Interviewer: What is the target?

Designer: Adenylate kinase from Bacillota, possibly just one domain of it. The binder is a 72-residue minibinder.

Interviewer: The target sequence is: MILLLGGATHCGKTKLAQKLLETYHIPYYSIDHIKMGLIRAHISDICVEDDKALTSYLWPIMKEIILTAIENNQHFIIEGCYIPFDWQKDFTEEERKKIHYCCLIFSKSYIEQHQKEIFQYANCIEQRKEEALDIDALIKDNLNHLQSCKQYHLPYILIDNTYAIDIENNFAFLKQK

And the starting binder is: GRRSKLSLEQKKLIILAYFAMQIGQSPKSEDEELMKEARKLFNKIKDAKNDEELFRYAMEMKSFLKENFGVV

Here is the predicted structure of the unmutated complex.
């Protein structure tokens, strides 16, 4: 069983993935780590700011990892912002029964009210040397994710006032027997 | 299943992605001398001509990462 945990950059995906690991003892893997490893190994020269090109390059790799996990009856979370919204087209009906999706989305008001906390998380986890968090770009990216999830009928969690997620209600399917 | 026979290039992508993830997680990927050796091994994997070469180079990379990056 695989969970695809999507969402914009800085939307707290890694924080949620860590909580799910602690609650259900299911490991998670970050597409950002794969991306940075490939870039640092000089295997890819794709620009880190070209999200379309990154998705086109990384998603075929992620598909093979997911298919291997299904064949081997492995259970883990893949988190990242390079999961195409039409991902379901790439799997058979039987394979899709073993794949779950959830997109984590910040509302505009949440981003506006928690800019300092979001900035601190970006520095700690991504280890970037950022002069400023581009709040308008973050709001636009989260809105695009919300609209796309609605268009593709994908499950999402909207963080509106506080970062409070009902783990049992949203992720009980991760409980291993 | 429909993946009972993976191509050599598909096997390379999967193996490269797993090793890249371990490097990307580690602050040791900022060590340029370690990364010089890691890049040689990545290039061997990328350039493998058959399954035997690919397996051999993947095992070399696995041992390298275990010894120098502390993960498996």
């Amino acid at each position: 069983m695989i969970l695809l945990l999507g969402g914009a950059t800085h939307c707290g995906k890694t924080k949620l993935a860590q909580k799910l690991l602690e609650t259900y003892h299911i490991p998670y893997y970050s597409i950002d780590h794969i991306k940075m490893g490939l870039i640092r190994a000089h295997i890819s020269d794709i620009c880190v700011e070209d999200d379309k090109a990154l998705t086109s390059y990384l998603w075929p790799i992620m598909k093979e990892i997911i298919l291997t996990a299904i064949e081997n009856n492995q259970h883990f979370i893949i988190e990242g912002c390079y999961i195409p919204f039409d991902w379901q087209k790439d799997f058979t009906e039987e394979e899709r029964k073993k794949i779950h999706y959830c997109c984590l989305i910040f509302s505009k008001s949440y981003i506006e009210q928690h800019q300092k906390e979001i900035f601190q998380y970006a520095n700690c986890i991504e280890q970037r040397k950022e002069e400023a968090l581009d709040i308008d770009a973050l709001i636009k990216d989260n809105l695009n994710h919300l609209q796309s999830c609605k268009q593709y009928h994908l499950p999402y969690i909207l963080i509106d006032n506080t970062y409070a997620i009902d783990i049992e209600n949203n992720f009980a399917f991760l409980k291993q027997k | 299943g429909r993946r009972s026979k993976l191509s050599l290039e598909q096997k390379k992508l999967i193996i490269l992605a797993y090793f890249a993830m371990q490097i990307g997680q580690s602050p040791k990927s900022e060590d340029e001398e370690l990364m010089k050796e890691a890049r040689k091994l990545f290039n061997k994997i990328k350039d493998a001509k058959n399954d035997e070469e690919l397996f051999r180079y993947a095992m070399e990379m696995k041992s390298f990462l275990k010894e120098n990056f502390g993960v498996v």

Where is the site?

Designer: Mostly on the target's helices, from His33 to Ala41 and from Ile61 to Glu71, with strand residues Tyr29 and Ser30 and loop residues His42, Ile43, Gln127 and Arg128. Every structure and binding effect here is computed, not measured.

Interviewer: The first candidate swaps Arg3His in a binder loop and Phe42His in its second helix. Is binding predicted to suffer?

Designer: The starting design has no reliable pose, so neither old residue has known contacts. Yes, it suffers. The candidate has no reliable pose either, leaving the drop unexplained.

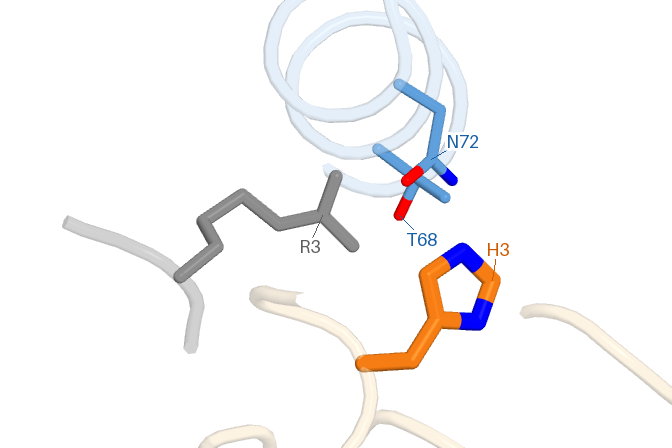
Arg3His near target Thr68 and Asn72, with the old binder laid onto the new pose; the old side chain is gray, the new one orange and target residues blue. Throughout, dashed lines are the polar contacts of just the one model drawn; some don't hold up in repeat predictions, and the text doesn't count them.

Interviewer: Leu13Phe and Met21Leu change first-helix residues with no known partners. Stronger, weaker or unchanged?

Designer: Predicted weaker. The binder still isn't confidently placed, and I can't separate the swaps.

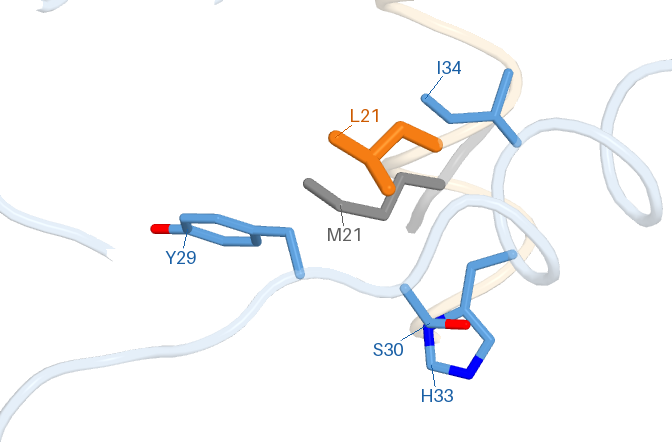
Met21Leu with target Tyr29, Ser30, His33 and Ile34.

Interviewer: Glu30Arg reverses a loop charge, again without known contacts. Your verdict?

Designer: About the same predicted binding, so it isn't kept. The new arginine lies near target Arg40, where like charges would ordinarily repel.

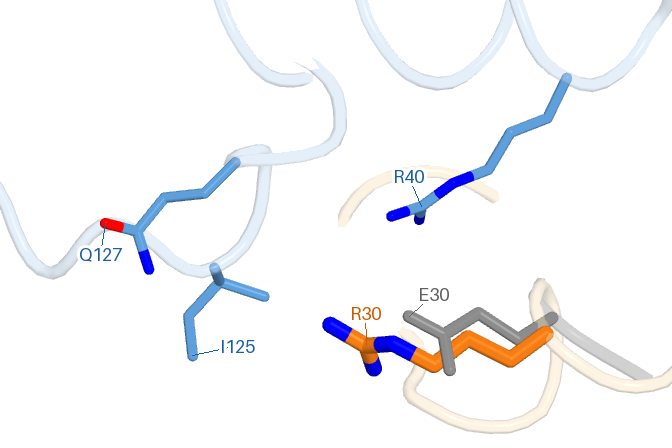
Glu30Arg with target Arg40, Ile125 and Gln127.

Interviewer: Do Leu6Thr in a loop and Ala20Pro in the first helix, both still unplaced, compromise binding?

Designer: Yes, in the prediction, and no dependable pose emerges. Proline lacks the backbone NH a helix needs, which may contribute, but the threonine could matter too.

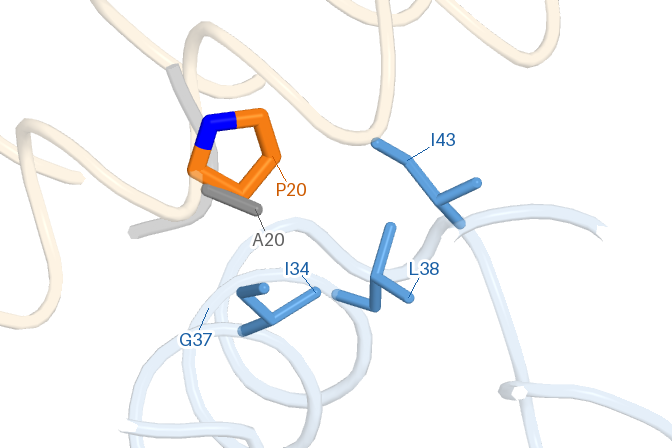
Ala20Pro with target Ile34, Gly37, Leu38 and Ile43.

Interviewer: Which bin for Gln25Met, at another first-helix position without established contacts?

Designer: No real predicted change. The pose remains uncertain, and the starting design stays.

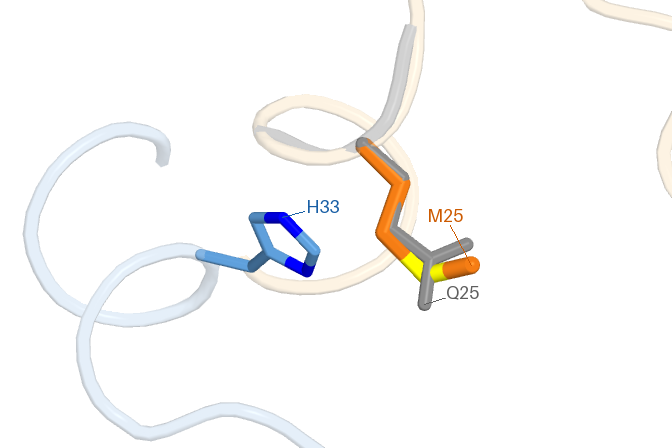
Gln25Met beside target His33.

Interviewer: Arg3Phe and Ser29Asn replace loop residues with no known partners. Tighter, looser or the same?

Designer: Predicted tighter, making this the best design so far. Asn29 rests against target Arg40 and hydrogen-bonds to it through its own backbone, while Phe3 just brushes target Glu71. The Arg40 contact may help settle the pose, though neither swap is tested alone.

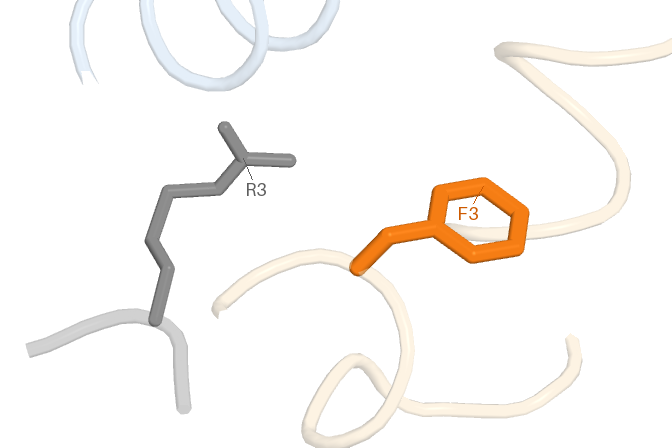
Arg3Phe, with the old binder laid onto the new pose and no target residue close enough to draw.

Interviewer: Now Gln25Met with Lys40Glu. The binder's Gln25 leans on target His33, and its Lys40 has no lasting contact. Does binding suffer?

Designer: No, it is predicted to roughly match the best design so far, and neither swap is kept. Methionine also leans on His33, and Glu40 finds no steady partner, so the interface probably changes little.

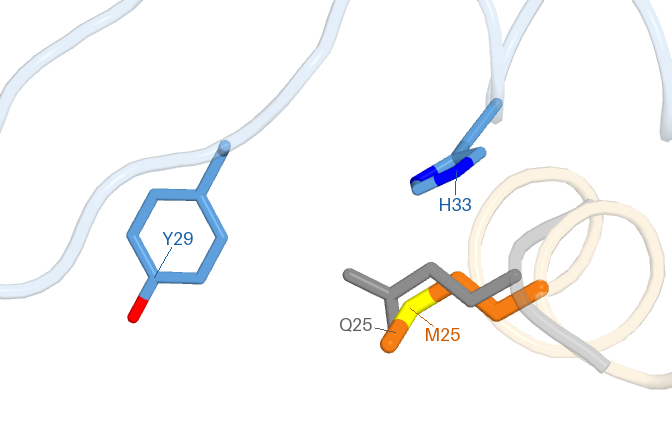
Gln25Met with target Tyr29 and His33.

Interviewer: Leu13Val shortens a side chain that sits against target Ile61. Stronger, weaker or unchanged?

Designer: Essentially unchanged in the model. Valine still reaches Ile61, which may be why the lost carbon matters little. Leucine stays.

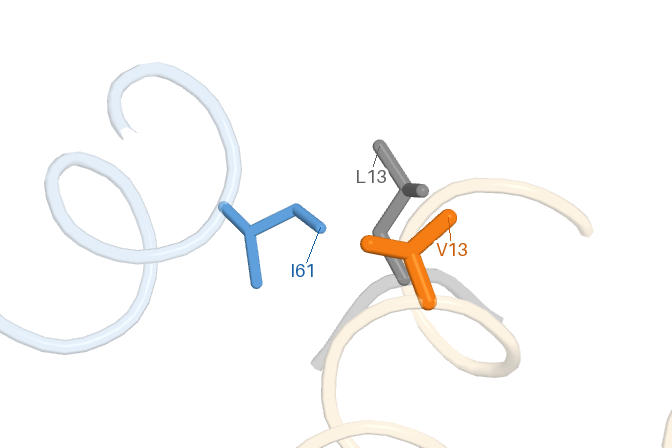
Leu13Val beside target Ile61.

Interviewer: Next, Met21His with Glu30Arg. Met21 lies against target Tyr29 and Ile34, and Glu30 grazes target Arg40. Your verdict?

Designer: Predicted tighter, and both carry forward. His21 keeps those partners, adds target Ser30 and His33, and hydrogen-bonds to the Ser30 backbone. Arg30 only grazes Arg40, and binder Leu13 slips away from Ile61. A ring that can both pack and hydrogen-bond plausibly suits this partly polar patch. Still, Glu30Arg was neutral only in the starting design, so I can't give histidine sole credit.

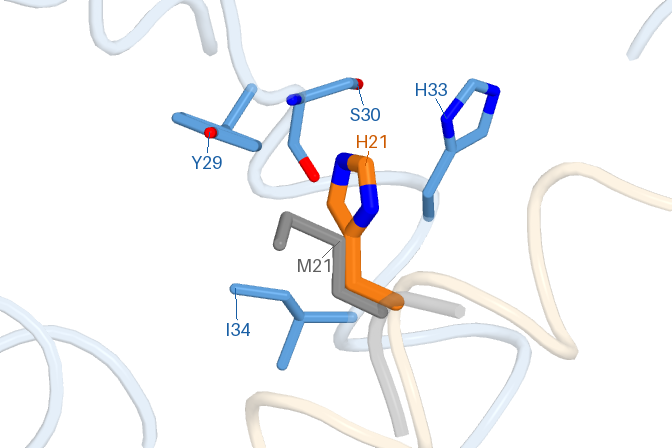
Met21His with target Tyr29, Ser30, His33 and Ile34.

Interviewer: Leu13 now hardly reaches target Ile61. Does Leu13Lys compromise binding?

Designer: No, it's a predicted improvement and becomes the best design so far. Lys13 packs against Ile61, and binder Asn29 settles back onto Arg40. Lysine's long hydrocarbon stem probably spans the gap while its charge stays in water. Since valine made no difference earlier, reach may count for more here than being hydrophobic.

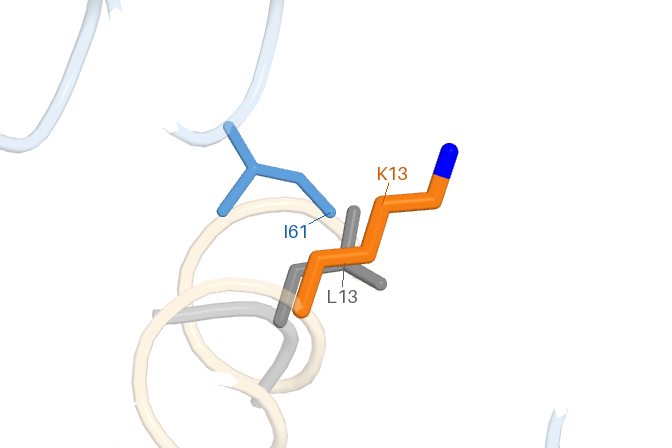
Leu13Lys beside target Ile61.

Interviewer: Take Gly1Ser and Phe42Ile. Gly1 skims target Glu71, and Phe42 rests on target Ala41 and Ile43. Which bin?

Designer: Stronger, by prediction, and both are kept. Ser1 still skims Glu71, and Ile42 touches only Ile43. But other binder residues join in: Leu16 meets Ile43, Met35 meets Ala41, and Lys46 hydrogen-bonds to the backbone of target His42. Removing the bulky ring may let the helices sit closer, although the serine's share is unknown.

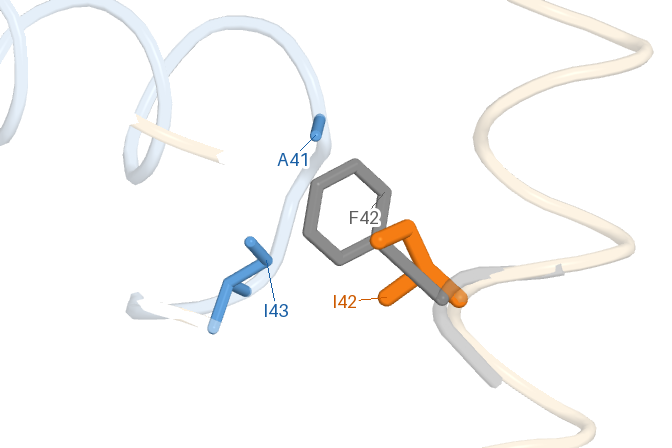
Phe42Ile with target Ala41 and Ile43.

Interviewer: Binder Lys46 hydrogen-bonds to the backbone of target His42 and Ile43, and lies along Ile43. What's the verdict on Lys46Phe?

Designer: Predicted looser, so lysine stays. Phe46 holds no steady contact. Its ring can't donate hydrogen bonds, and this target loop probably needs a donor for its backbone carbonyls.

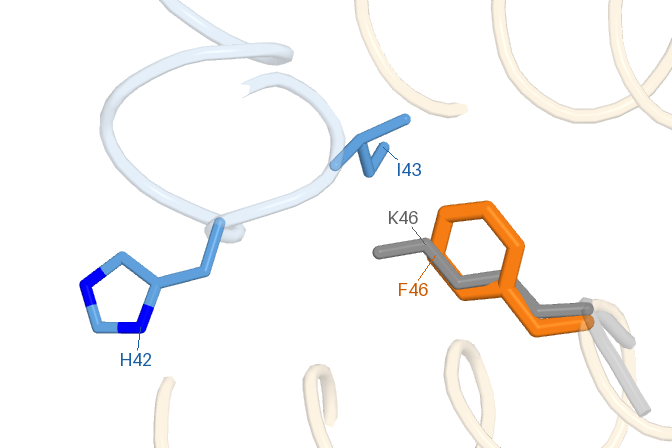
Lys46Phe with target His42 and Ile43.

Interviewer: Ile23Leu and Ile42Leu change residues that contact target Gly37 and Ile43, respectively. Do they compromise binding?

Designer: Yes, the predicted loss is large. Leu42 still meets Ile43, but Leu23 loses Gly37, and binder Lys46 loses its bond to His42 and its packing against Ile43. Leucine branches farther from the backbone than isoleucine, so shape likely matters, though I can't say which swap costs more.

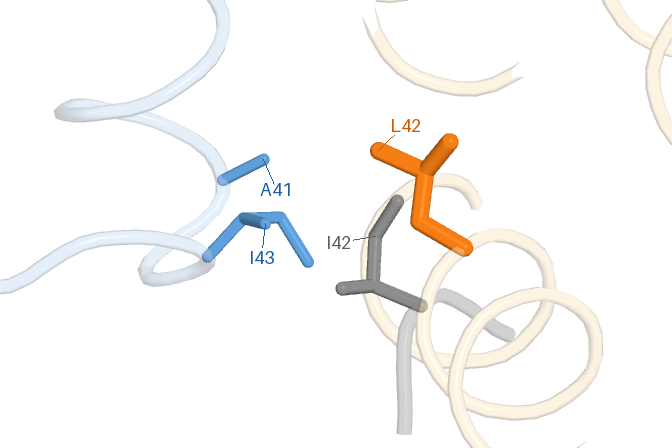
Ile42Leu with target Ala41 and Ile43.

Interviewer: Consider Arg2Tyr with Gln25Met. Arg2 forms a salt bridge with target Glu64, rests on Leu67 and bonds through its backbone to Glu71. Gln25 touches target His33. Which bin?

Designer: Much weaker, the model says. Tyr2 lies across Leu67, Thr68 and Glu71 and keeps the backbone bond, but the salt bridge is gone. Met25 still touches His33, and binder Arg30 moves away from Arg40. I suspect the missing charge pair, but two things changed.

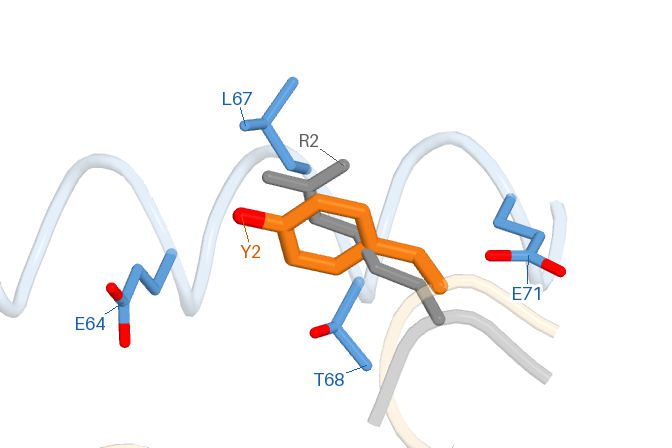
Arg2Tyr with target Glu64, Leu67, Thr68 and Glu71.

Interviewer: And Arg2Tyr alone, replacing that same salt-bridging arginine? Tighter, looser or the same?

Designer: Predicted looser, though less severely, so arginine stays. Tyr2 covers the same residues and hydrogen-bonds to Glu64, but lacks the backbone bond to Glu71. Binder Ile14 gains target Ile65, while Lys13 loses Ile61. Broader packing apparently can't replace a positive charge on this acidic helix. The contacts don't explain why adding Met25 deepens the loss.

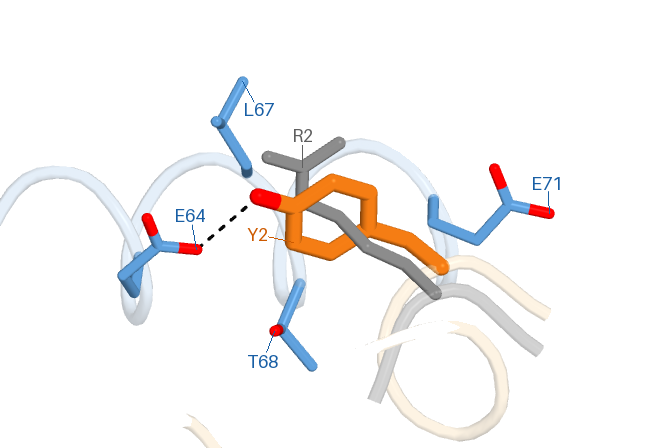
Arg2Tyr as a single swap, with target Glu64, Leu67, Thr68 and Glu71.

Interviewer: Gln25Met now comes with Glu37Gln. Gln25 rests on target His33, and binder Glu37 has no steady partner. Does binding suffer?

Designer: No, predicted binding is about level, and neither is adopted. Met25 keeps the His33 contact and Gln37 gains none, which probably explains the tie.

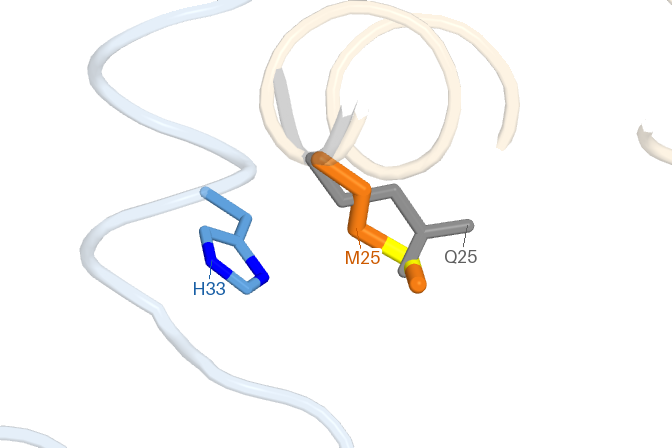
Gln25Met next to target His33.

Interviewer: Which design comes out best overall?

Designer: The one carrying Gly1Ser, Arg3Phe, Leu13Lys, Met21His, Ser29Asn, Glu30Arg and Phe42Ile. It is predicted to bind far better than the start, with a confidently modelled interface.

Its sequence is: SRFSKLSLEQKKKIILAYFAHQIGQSPKNRDEELMKEARKLINKIKDAKNDEELFRYAMEMKSFLKENFGVV

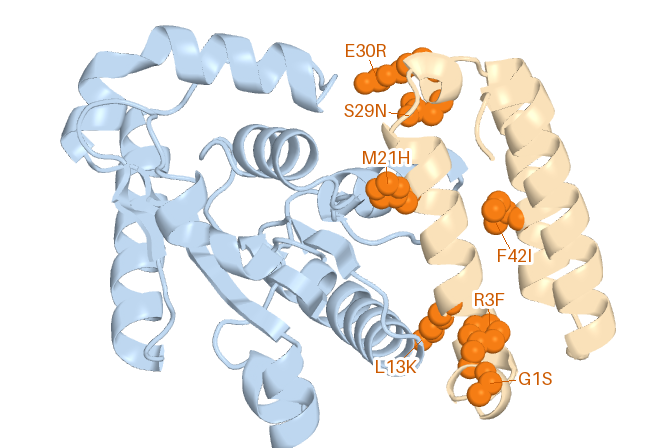
The whole final complex, with the target pale blue, the binder pale orange and side chains that differ from the start as orange spheres.

Interviewer: So what does this target want from a binder?

Designer: The predictions favor a first helix fitted closely to the target's helices. Binder Ala20 nestles against target Ile34, Gly37 and Leu38, and Ile23 covers Gly37. At binder position 21, they favor histidine, packing among target Tyr29, His33 and Ile34 while bonding to the Ser30 backbone. Position 13 does best with lysine reaching target Ile61, and position 2 with arginine pairing with target Glu64.

Around target Ile43, they favor the hydrophobic Leu16 and Ile42, with Lys46 as a donor to the loop's backbone. Binder Asn29, Met35 and Arg39 gather around target Arg40 and Ala41. Binder Arg30 bonds to the Gln127 backbone, its like charge near Arg40 apparently tolerated. Binder positions 37 and 40 seem permissive, as 25 usually does.

They argue against trading Arg2 or Lys46 for aromatic rings, and against turning Ile23 and Ile42 into leucines together. Proline at position 20 is also suspect, though it was never tried alone.